# An antibody Fv against a PemK/MazF family toxin, substitution by substitution

The starting design is an antibody Fv set against helices and loops of a type II toxin-antitoxin system PemK/MazF family toxin from Micromonosporaceae.

Starting design: VH: QVQLVQSGAEVKKPGASVKVSCKASGYNFRYSVISWVRQAPGQGLEWMGVIFPGLKANYAQKLQGRVTMTTDTSTSTAYMELRSLRSDDTAVYYCARHKGLIMDVWGQGTTVTVSS VL: DIQMTQSPSSLSASVGDRVTITCRASEDISDALSWYQQKPGKAPKLLIYAASSLQTGVPSRFSGSGSGTDFTLTISSLQPEDFATYYCQQDLKGTTFGQGTKLEIK

Target: MRRGTVVGHALRDRRFVVVSCQAITDTGTVVVAEIADAVPSGARGMLAVPLTDADPVPGAVLSWRINYMAADRLGGQLGELSAETVERLDMALRATLDL

Computed backbone of the complex, before any changes:
Amino acid sequence: MRRGTVVGHALRDRRFVVVSCQAITDTGTVVVAEIADAVPSGARGMLAVPLTDADPVPGAVLSWRINYMAADRLGGQLGELSAETVERLDMALRATLDL
Amino acid sequence: QVQLVQSGAEVKKPGASVKVSCKASGYNFRYSVISWVRQAPGQGLEWMGVIFPGLKANYAQKLQGRVTMTTDTSTSTAYMELRSLRSDDTAVYYCARHKGLIMDVWGQGTTVTVSS
Amino acid sequence: DIQMTQSPSSLSASVGDRVTITCRASEDISDALSWYQQKPGKAPKLLIYAASSLQTGVPSRFSGSGSGTDFTLTISSLQPEDFATYYCQQDLKGTTFGQGTKLEIK
């Protein structure tokens, strides 16, 4: 799995996208951002990344819902985000993290 | 230091348009969300919409179709244009920079008066 | 739309008083609540975010509490510079301000 991979949770109905670089992910600790079912309205919608038909699942990536997880707590891989969606995610992460 | 400096006061007739500018300094304009908020005389604050530079804005539903928000990253300037002005659009118009989801720095305000 | 209702609409108090202003959301907003202070002719100033977090540079006599639908701003010992209008604001679904609470000198 790599940056932009969409994964499930091993035990719960939750979905994530991997946002860590390969070197960090290879340590067995993965940094993820949560995927919600719907795009939030207002300012939250500016920091969320809507998923499109080019992406493996519907919903939106919530750039402020970042966490680390052990790789064995993740479920199956559901596909890869499109390059366009990853670019939007990079913008949203910079805004969220004040970079 | 983070600063937002807005354009000067405007007097307009009903049916006209107004475009307010908001020049930012002291932070990375490209990666910060900006809201526009207005306040009619003696009234509370009303959120108008929000824009992330380079993306389409999200507008308050009651203003949809009359408002356009844009940005120019080369000059670090945000713009809000309100069309088909009515007397009840008389207000002070503020831009506000978001740190995450919070509006932590505000412009000085731009008074727009709509009168016949 | 989430409606934000502040109480009271206005109040009078003396320097040194403890003042409490409340804000009620029409639906559960978790902690997605900010408080602003506005003086006449000035832009609003952020005081509290995430219901209870104090913004940098804001005096510690200001505090926020609550979650869900009921929120409170408290000024523990009122100072002359605290006479202003106070607004709450939710950011969970769109952005909505309360109608304001004017705090006047007694």

All structures and binding effects here are computed, so experiments might show something different. Numbering runs sequentially along each chain. Antibody residues are labelled heavy or light, and unlabelled residues belong to the target.

Heavy V33, V50, F52 and N58 gather around target M46, while heavy Y31 and F52 cover the helix bearing M91, R94 and A95. Heavy W47 meets G42, heavy K99 lies against D98, and heavy L101 rests on A43, R44 and L47. Polar contacts come from light D91, at R44, and light G94, at S41.

Each mutant is compared with the parent sequence, meaning the best design so far.

## Heavy I51Y

Heavy I51, in CDR-H2, only grazes M46. Tyrosine here is predicted to diminish binding greatly. The mutant has no reliable placement on the target; perhaps the larger ring disturbs the neighbouring heavy V50 and F52.

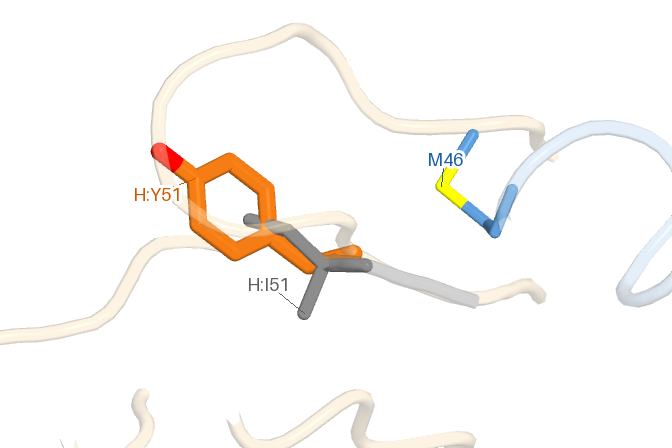
Heavy I51Y is overlaid on the parent's pose near M46, with the old side chain gray, the new one orange and the target blue. Throughout, dashed lines are the polar contacts of just the one model drawn; only those that persist from model to model count as bonds in the text.

## Heavy Y31Q + F52M + P53R + L101I

Heavy Y31 and F52 share M91, heavy P53 brushes it, and heavy L101 covers A43, R44 and L47. The combination comes out far behind in the prediction, with its position uncertain. Losing aromatic cover over a largely nonpolar surface is a plausible cause, though no substitution is isolated.

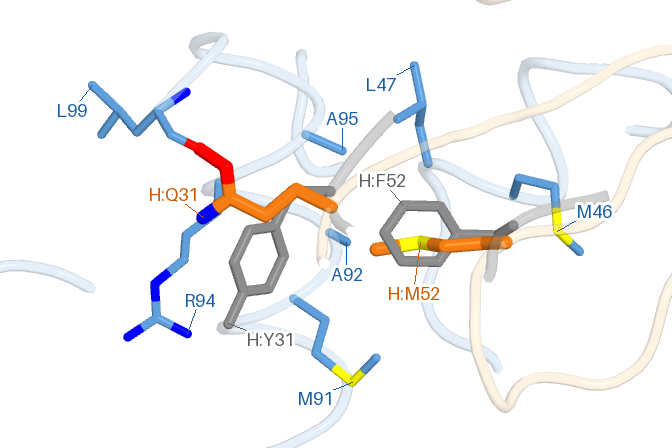
Heavy Y31Q + F52M are shown with M46, L47, M91, A92, R94, A95 and L99.

## Light G94Q

Light G94, in CDR-L3, hydrogen-bonds to S41 through its backbone. Glutamine is predicted to be very harmful, and no dependable complex emerges. The contacts do not explain this, since glutamine offers the same backbone groups.

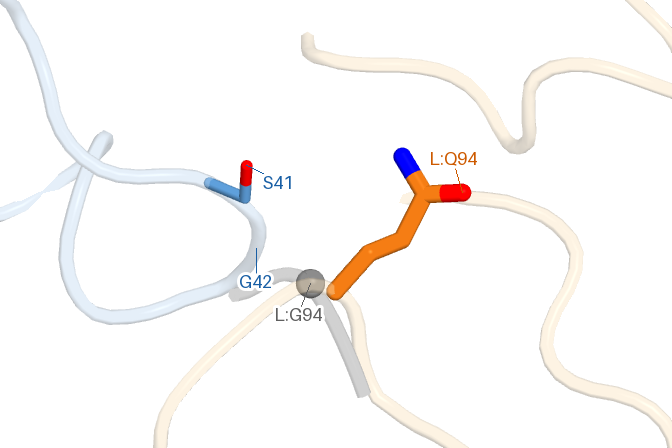
Light G94Q appears beside S41 and G42.

## Heavy Y31A

Alanine removes the CDR-H1 ring that leans on M91 and R94. This mutant comes out behind in the prediction and cannot be placed with confidence. A methyl group is probably too short to cover those long side chains.

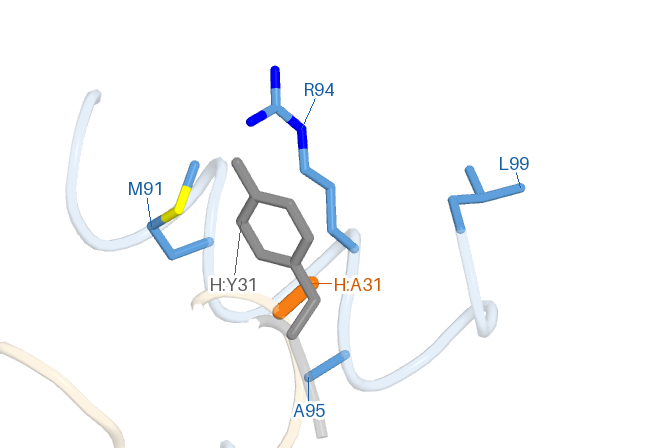
Heavy Y31A is drawn with M91, R94, A95 and L99.

## Heavy Y31F + K56R + light D91P + G94D

Heavy Y31 contacts M91 and R94, heavy K56 skims M46, light D91 forms a salt bridge with R44, and light G94 bonds to S41. Changing them together is predicted to diminish binding sharply, leaving no trustworthy pose. Proline cannot keep the salt bridge, but the other substitutions may share the blame.

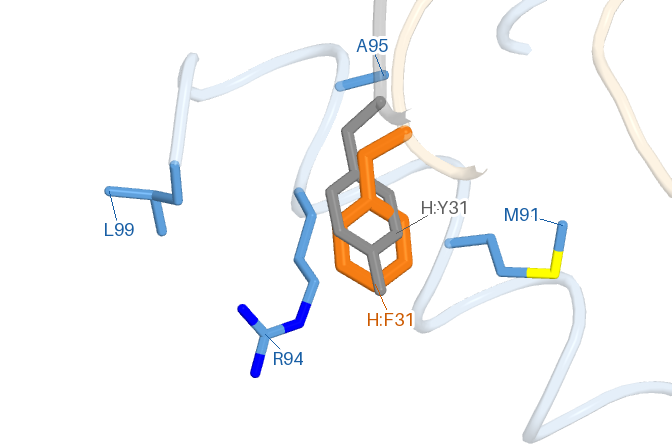
Heavy Y31F is shown against M91, R94, A95 and L99.

## Light L92F

Light L92, in CDR-L3, makes only glancing contact with R44. Phenylalanine is predicted to be harmful. Its backbone nevertheless hydrogen-bonds to R44, heavy R30 gains a salt bridge with E87, and heavy F52 reaches A92. These gains leave the setback unexplained.

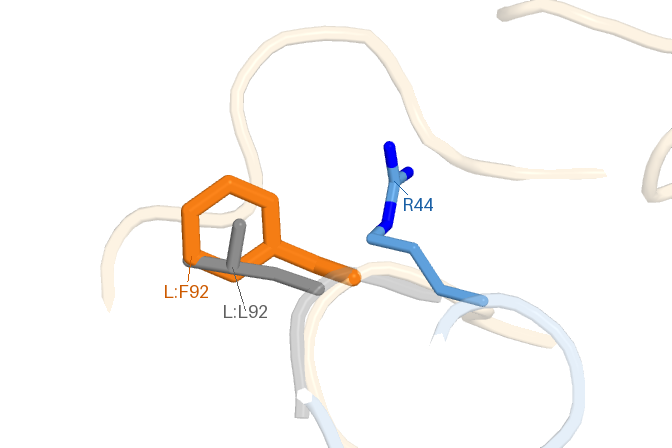
Light L92F appears next to R44.

## Heavy N58W + L101S + light D91E + L92S

Heavy N58 rests on M46, while heavy L101, light D91 and, faintly, light L92 all meet R44. The prediction puts this mutant far behind, without a settled pose. The serines give up nonpolar surface and glutamate moves a charge outward, either of which might unsettle R44, but the bulky tryptophan could also matter.

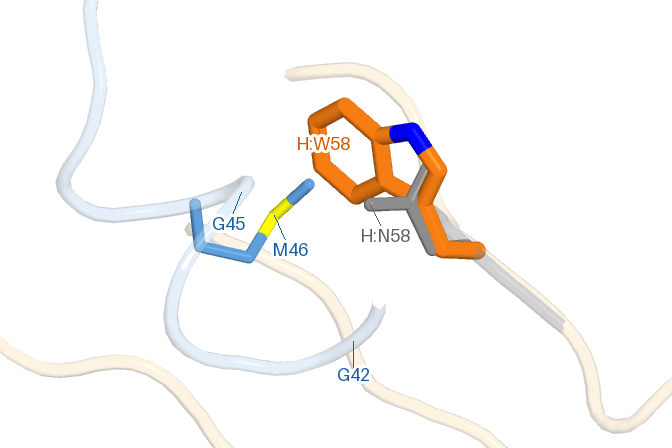
Heavy N58W is overlaid on the parent's pose near G42, G45 and M46.

## Light D91G

Light D91 holds R44 by both a salt bridge and a backbone hydrogen bond. Glycine is predicted to be severely harmful, and the binding geometry becomes uncertain. The lost negative charge is the likely reason, possibly along with a floppier loop.

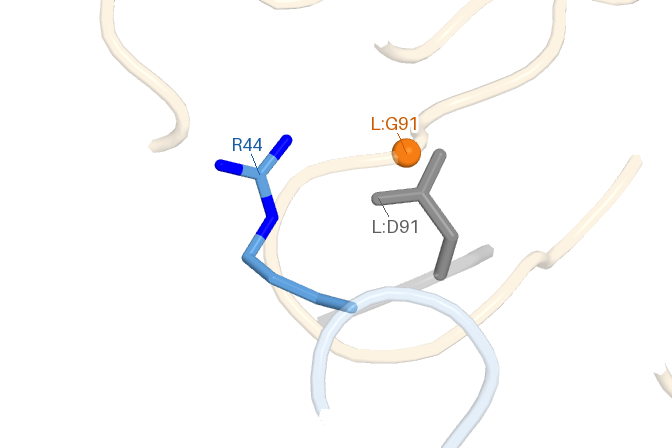
Light D91G is drawn with R44.

## Heavy L101F

Heavy L101, in CDR-H3, sits against A43, R44 and L47. Phenylalanine is predicted to boost binding, and this mutant becomes the parent sequence. The ring keeps R44 and L47 and trades A43 for W64, suggesting that a larger, flat side chain reaches an aromatic partner that leucine misses.

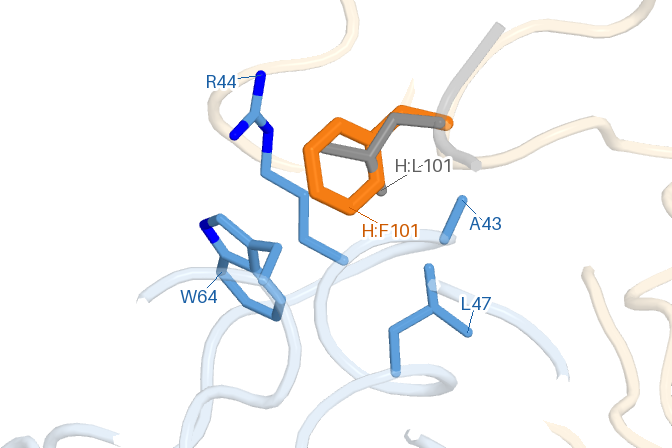
Heavy L101F is shown among A43, R44, L47 and W64.

## Heavy L55T

Heavy L55, in CDR-H2, lies along R88. Threonine is predicted to be harmless but no real help, so it is not kept. It only skims M46 and R88, while heavy Y31 picks up A95. The contact with R88 seems to matter little, or its loss is offset.

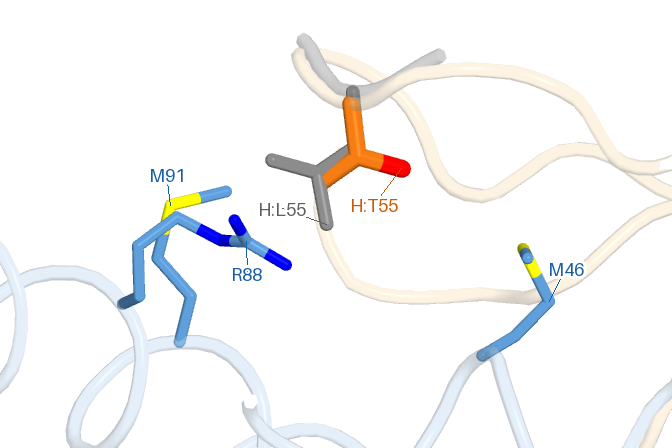
Heavy L55T appears with M46, R88 and M91.

## Heavy L55Y + A57S + F101V + light G94Q

Heavy L55 meets R88, heavy A57 has no lasting contact, heavy F101 spans R44, L47 and W64, and light G94 bonds to S41. This set comes out far behind in the prediction.

Heavy V101 rests only on A43, light Q94 lacks the bond to S41, and heavy W47 and V50 let go of G42. Heavy Y55 stays on R88, and new hydrogen bonds from heavy G54 and K56 do not compensate. Both the shorter valine and the glutamine, already unfavorable alone, are suspects.

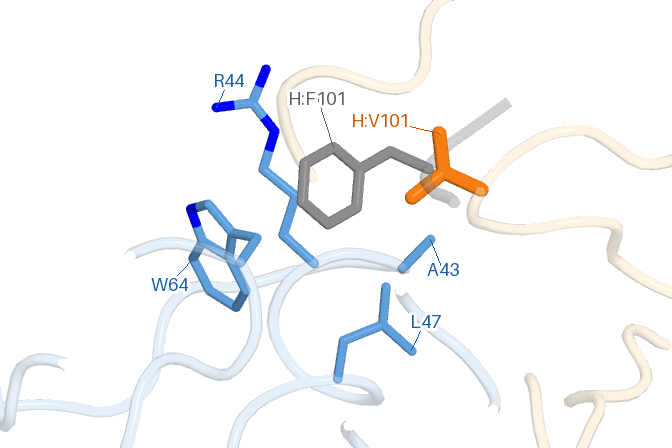
Heavy F101V is drawn with A43, R44, L47 and W64.

## Light D91R

Arginine reverses the charge of the aspartate paired with R44. It is predicted to diminish binding greatly, and no credible pose results. Repulsion between like charges is a reasonable inference; together with light D91G, this points to a need for the acid.

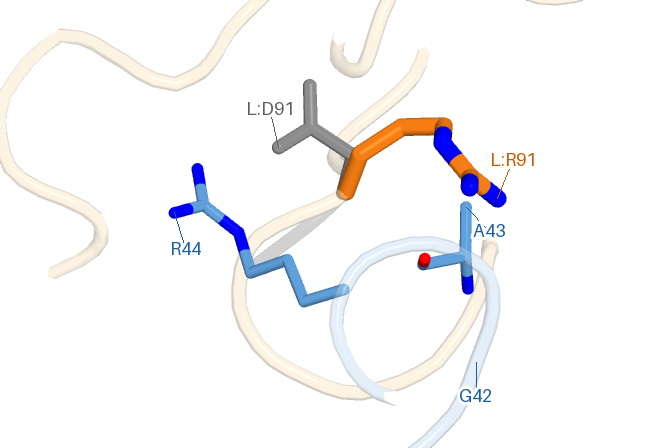
Light D91R is overlaid on the parent's pose beside G42, A43 and R44.

## Light T95H

Light T95, in CDR-L3, has no consistent contact with the target. Histidine comes out ahead in the prediction and joins the parent sequence. It settles against G42 and hydrogen-bonds to the backbone of A43. Heavy H98 also meets A43, and heavy L55 shifts from R88 to M91. Small target residues leave their backbone accessible, which probably suits a polar ring.

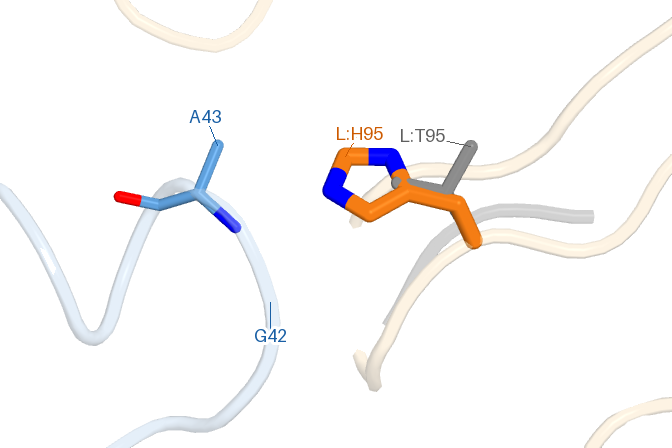
Light T95H is shown with G42 and A43.

## Light L92W

Tryptophan replaces the leucine at the fringe of R44. The prediction is about level, so the parent sequence stays. The new ring lies against R44 and heavy L55 regains R88, but this extra contact apparently adds little.

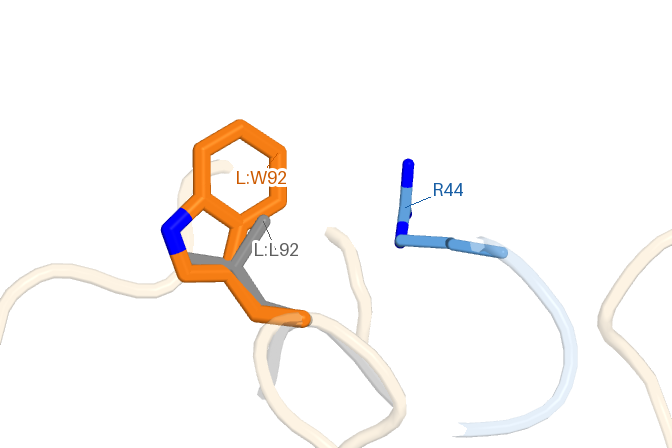
Light L92W appears beside R44.

## Heavy I34M + N58E + light L92W + G94R

Heavy I34 has no regular target partner, heavy N58 now just brushes G42 and M46, light L92 grazes R44, and light G94 bonds to S41. Together the substitutions are predicted to be helpful, and all enter the parent sequence.

Heavy E58 touches S41 and hydrogen-bonds to the backbone of G42, light W92 covers R44, and light R94 keeps the backbone bond to S41. Heavy M34 stays off the target, heavy V33 gains A43, and heavy W47 loses G42. Glutamate's longer reach may contribute, but credit cannot be assigned to any one substitution.

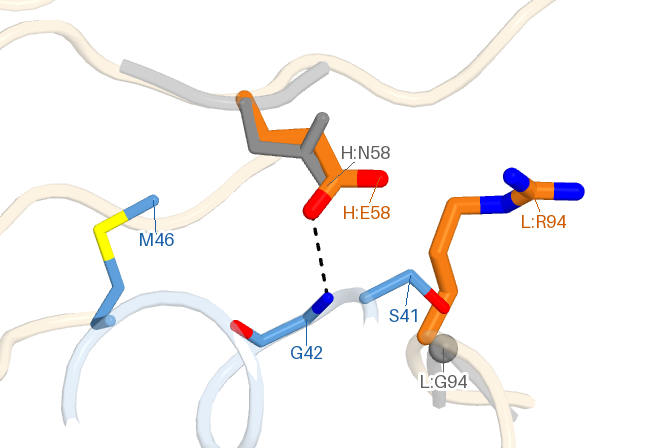
Heavy N58E + light G94R are drawn with S41, G42 and M46.

## Heavy K56G + E58L + G100F + light A32L

Heavy E58 engages S41 and G42. The others make faint contacts: heavy K56 with M46, heavy G100 with A43 and L47, and light A32 with R44. The mutant is predicted to be very harmful to binding and has no reliable placement. Leucine cannot make glutamate's side-chain hydrogen bond, and the added bulk elsewhere may crowd the interface.

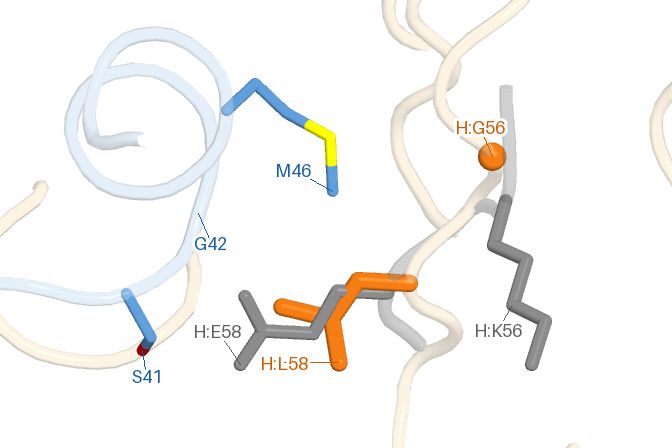
Heavy E58L + K56G are shown near S41, G42 and M46.

## Heavy V33W + F52W + L55F + light H95E

Heavy V33 covers A43, M46 and L47; heavy F52 covers M46, M91 and A95; heavy L55 meets M91; and light H95 engages G42 and A43. This combination falls far behind in the prediction.

The larger rings still reach the nonpolar patch, and heavy K56 gains hydrogen bonds to the backbone of G45 and A48. Light E95 keeps the bond to A43 without histidine's packing, heavy W33 and H98 are off A43, and heavy V50 loses G42. The extra bulk may pry the antibody from this stretch, though the causes cannot be separated.

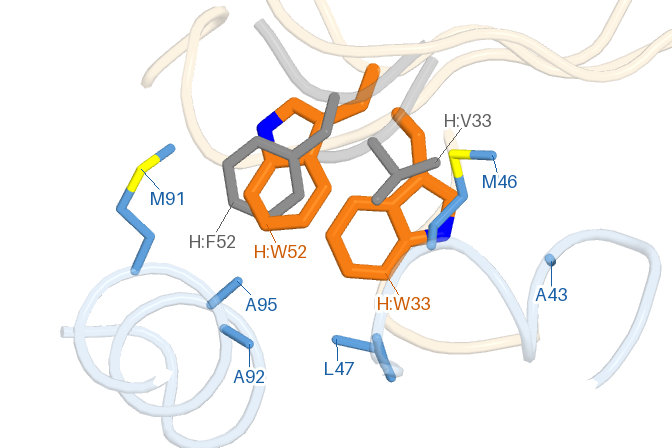
Heavy F52W + V33W appear with A43, M46, L47, M91, A92 and A95.

## The final design and what the target wants

The best design carries heavy I34M + N58E + L101F and light L92W + G94R + T95H. It comes out far ahead of the start in the prediction, with a confidently modelled interface.

Final sequence: VH: QVQLVQSGAEVKKPGASVKVSCKASGYNFRYSVMSWVRQAPGQGLEWMGVIFPGLKAEYAQKLQGRVTMTTDTSTSTAYMELRSLRSDDTAVYYCARHKGFIMDVWGQGTTVTVSS VL: DIQMTQSPSSLSASVGDRVTITCRASEDISDALSWYQQKPGKAPKLLIYAASSLQTGVPSRFSGSGSGTDFTLTISSLQPEDFATYYCQQDWKRHTFGQGTKLEIK

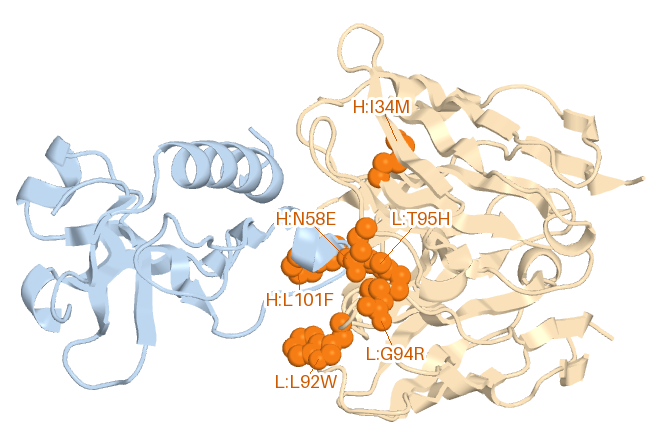
The whole final complex shows the target in pale blue, the antibody in pale orange and the changed side chains as orange spheres.

The predictions favor a close fit along S41 to L47. Around R44, they prefer aspartate at light 91 for the salt bridge and phenylalanine at heavy 101, which also reaches L47 and W64. The backbone of G42 and A43 suits polar partners: histidine at light 95 and, on evidence from a combination only, glutamate at heavy 58.

The nonpolar patch of M46, M91 and A95 is served by a ring at heavy 31, together with heavy V33, V50 and F52, while heavy K99 pairs with D98. Heavy 55 accepts threonine and light 92 accepts tryptophan, although phenylalanine there is disfavored. Light 94 accepts arginine in combination but fares poorly as glutamine.

The predictions argue against removing or reversing the charge at light 91, trimming heavy 31 to alanine, or placing tyrosine at heavy 51. Less directly, they also discourage shrinking heavy 101 or enlarging several side chains around M46 and M91 at once.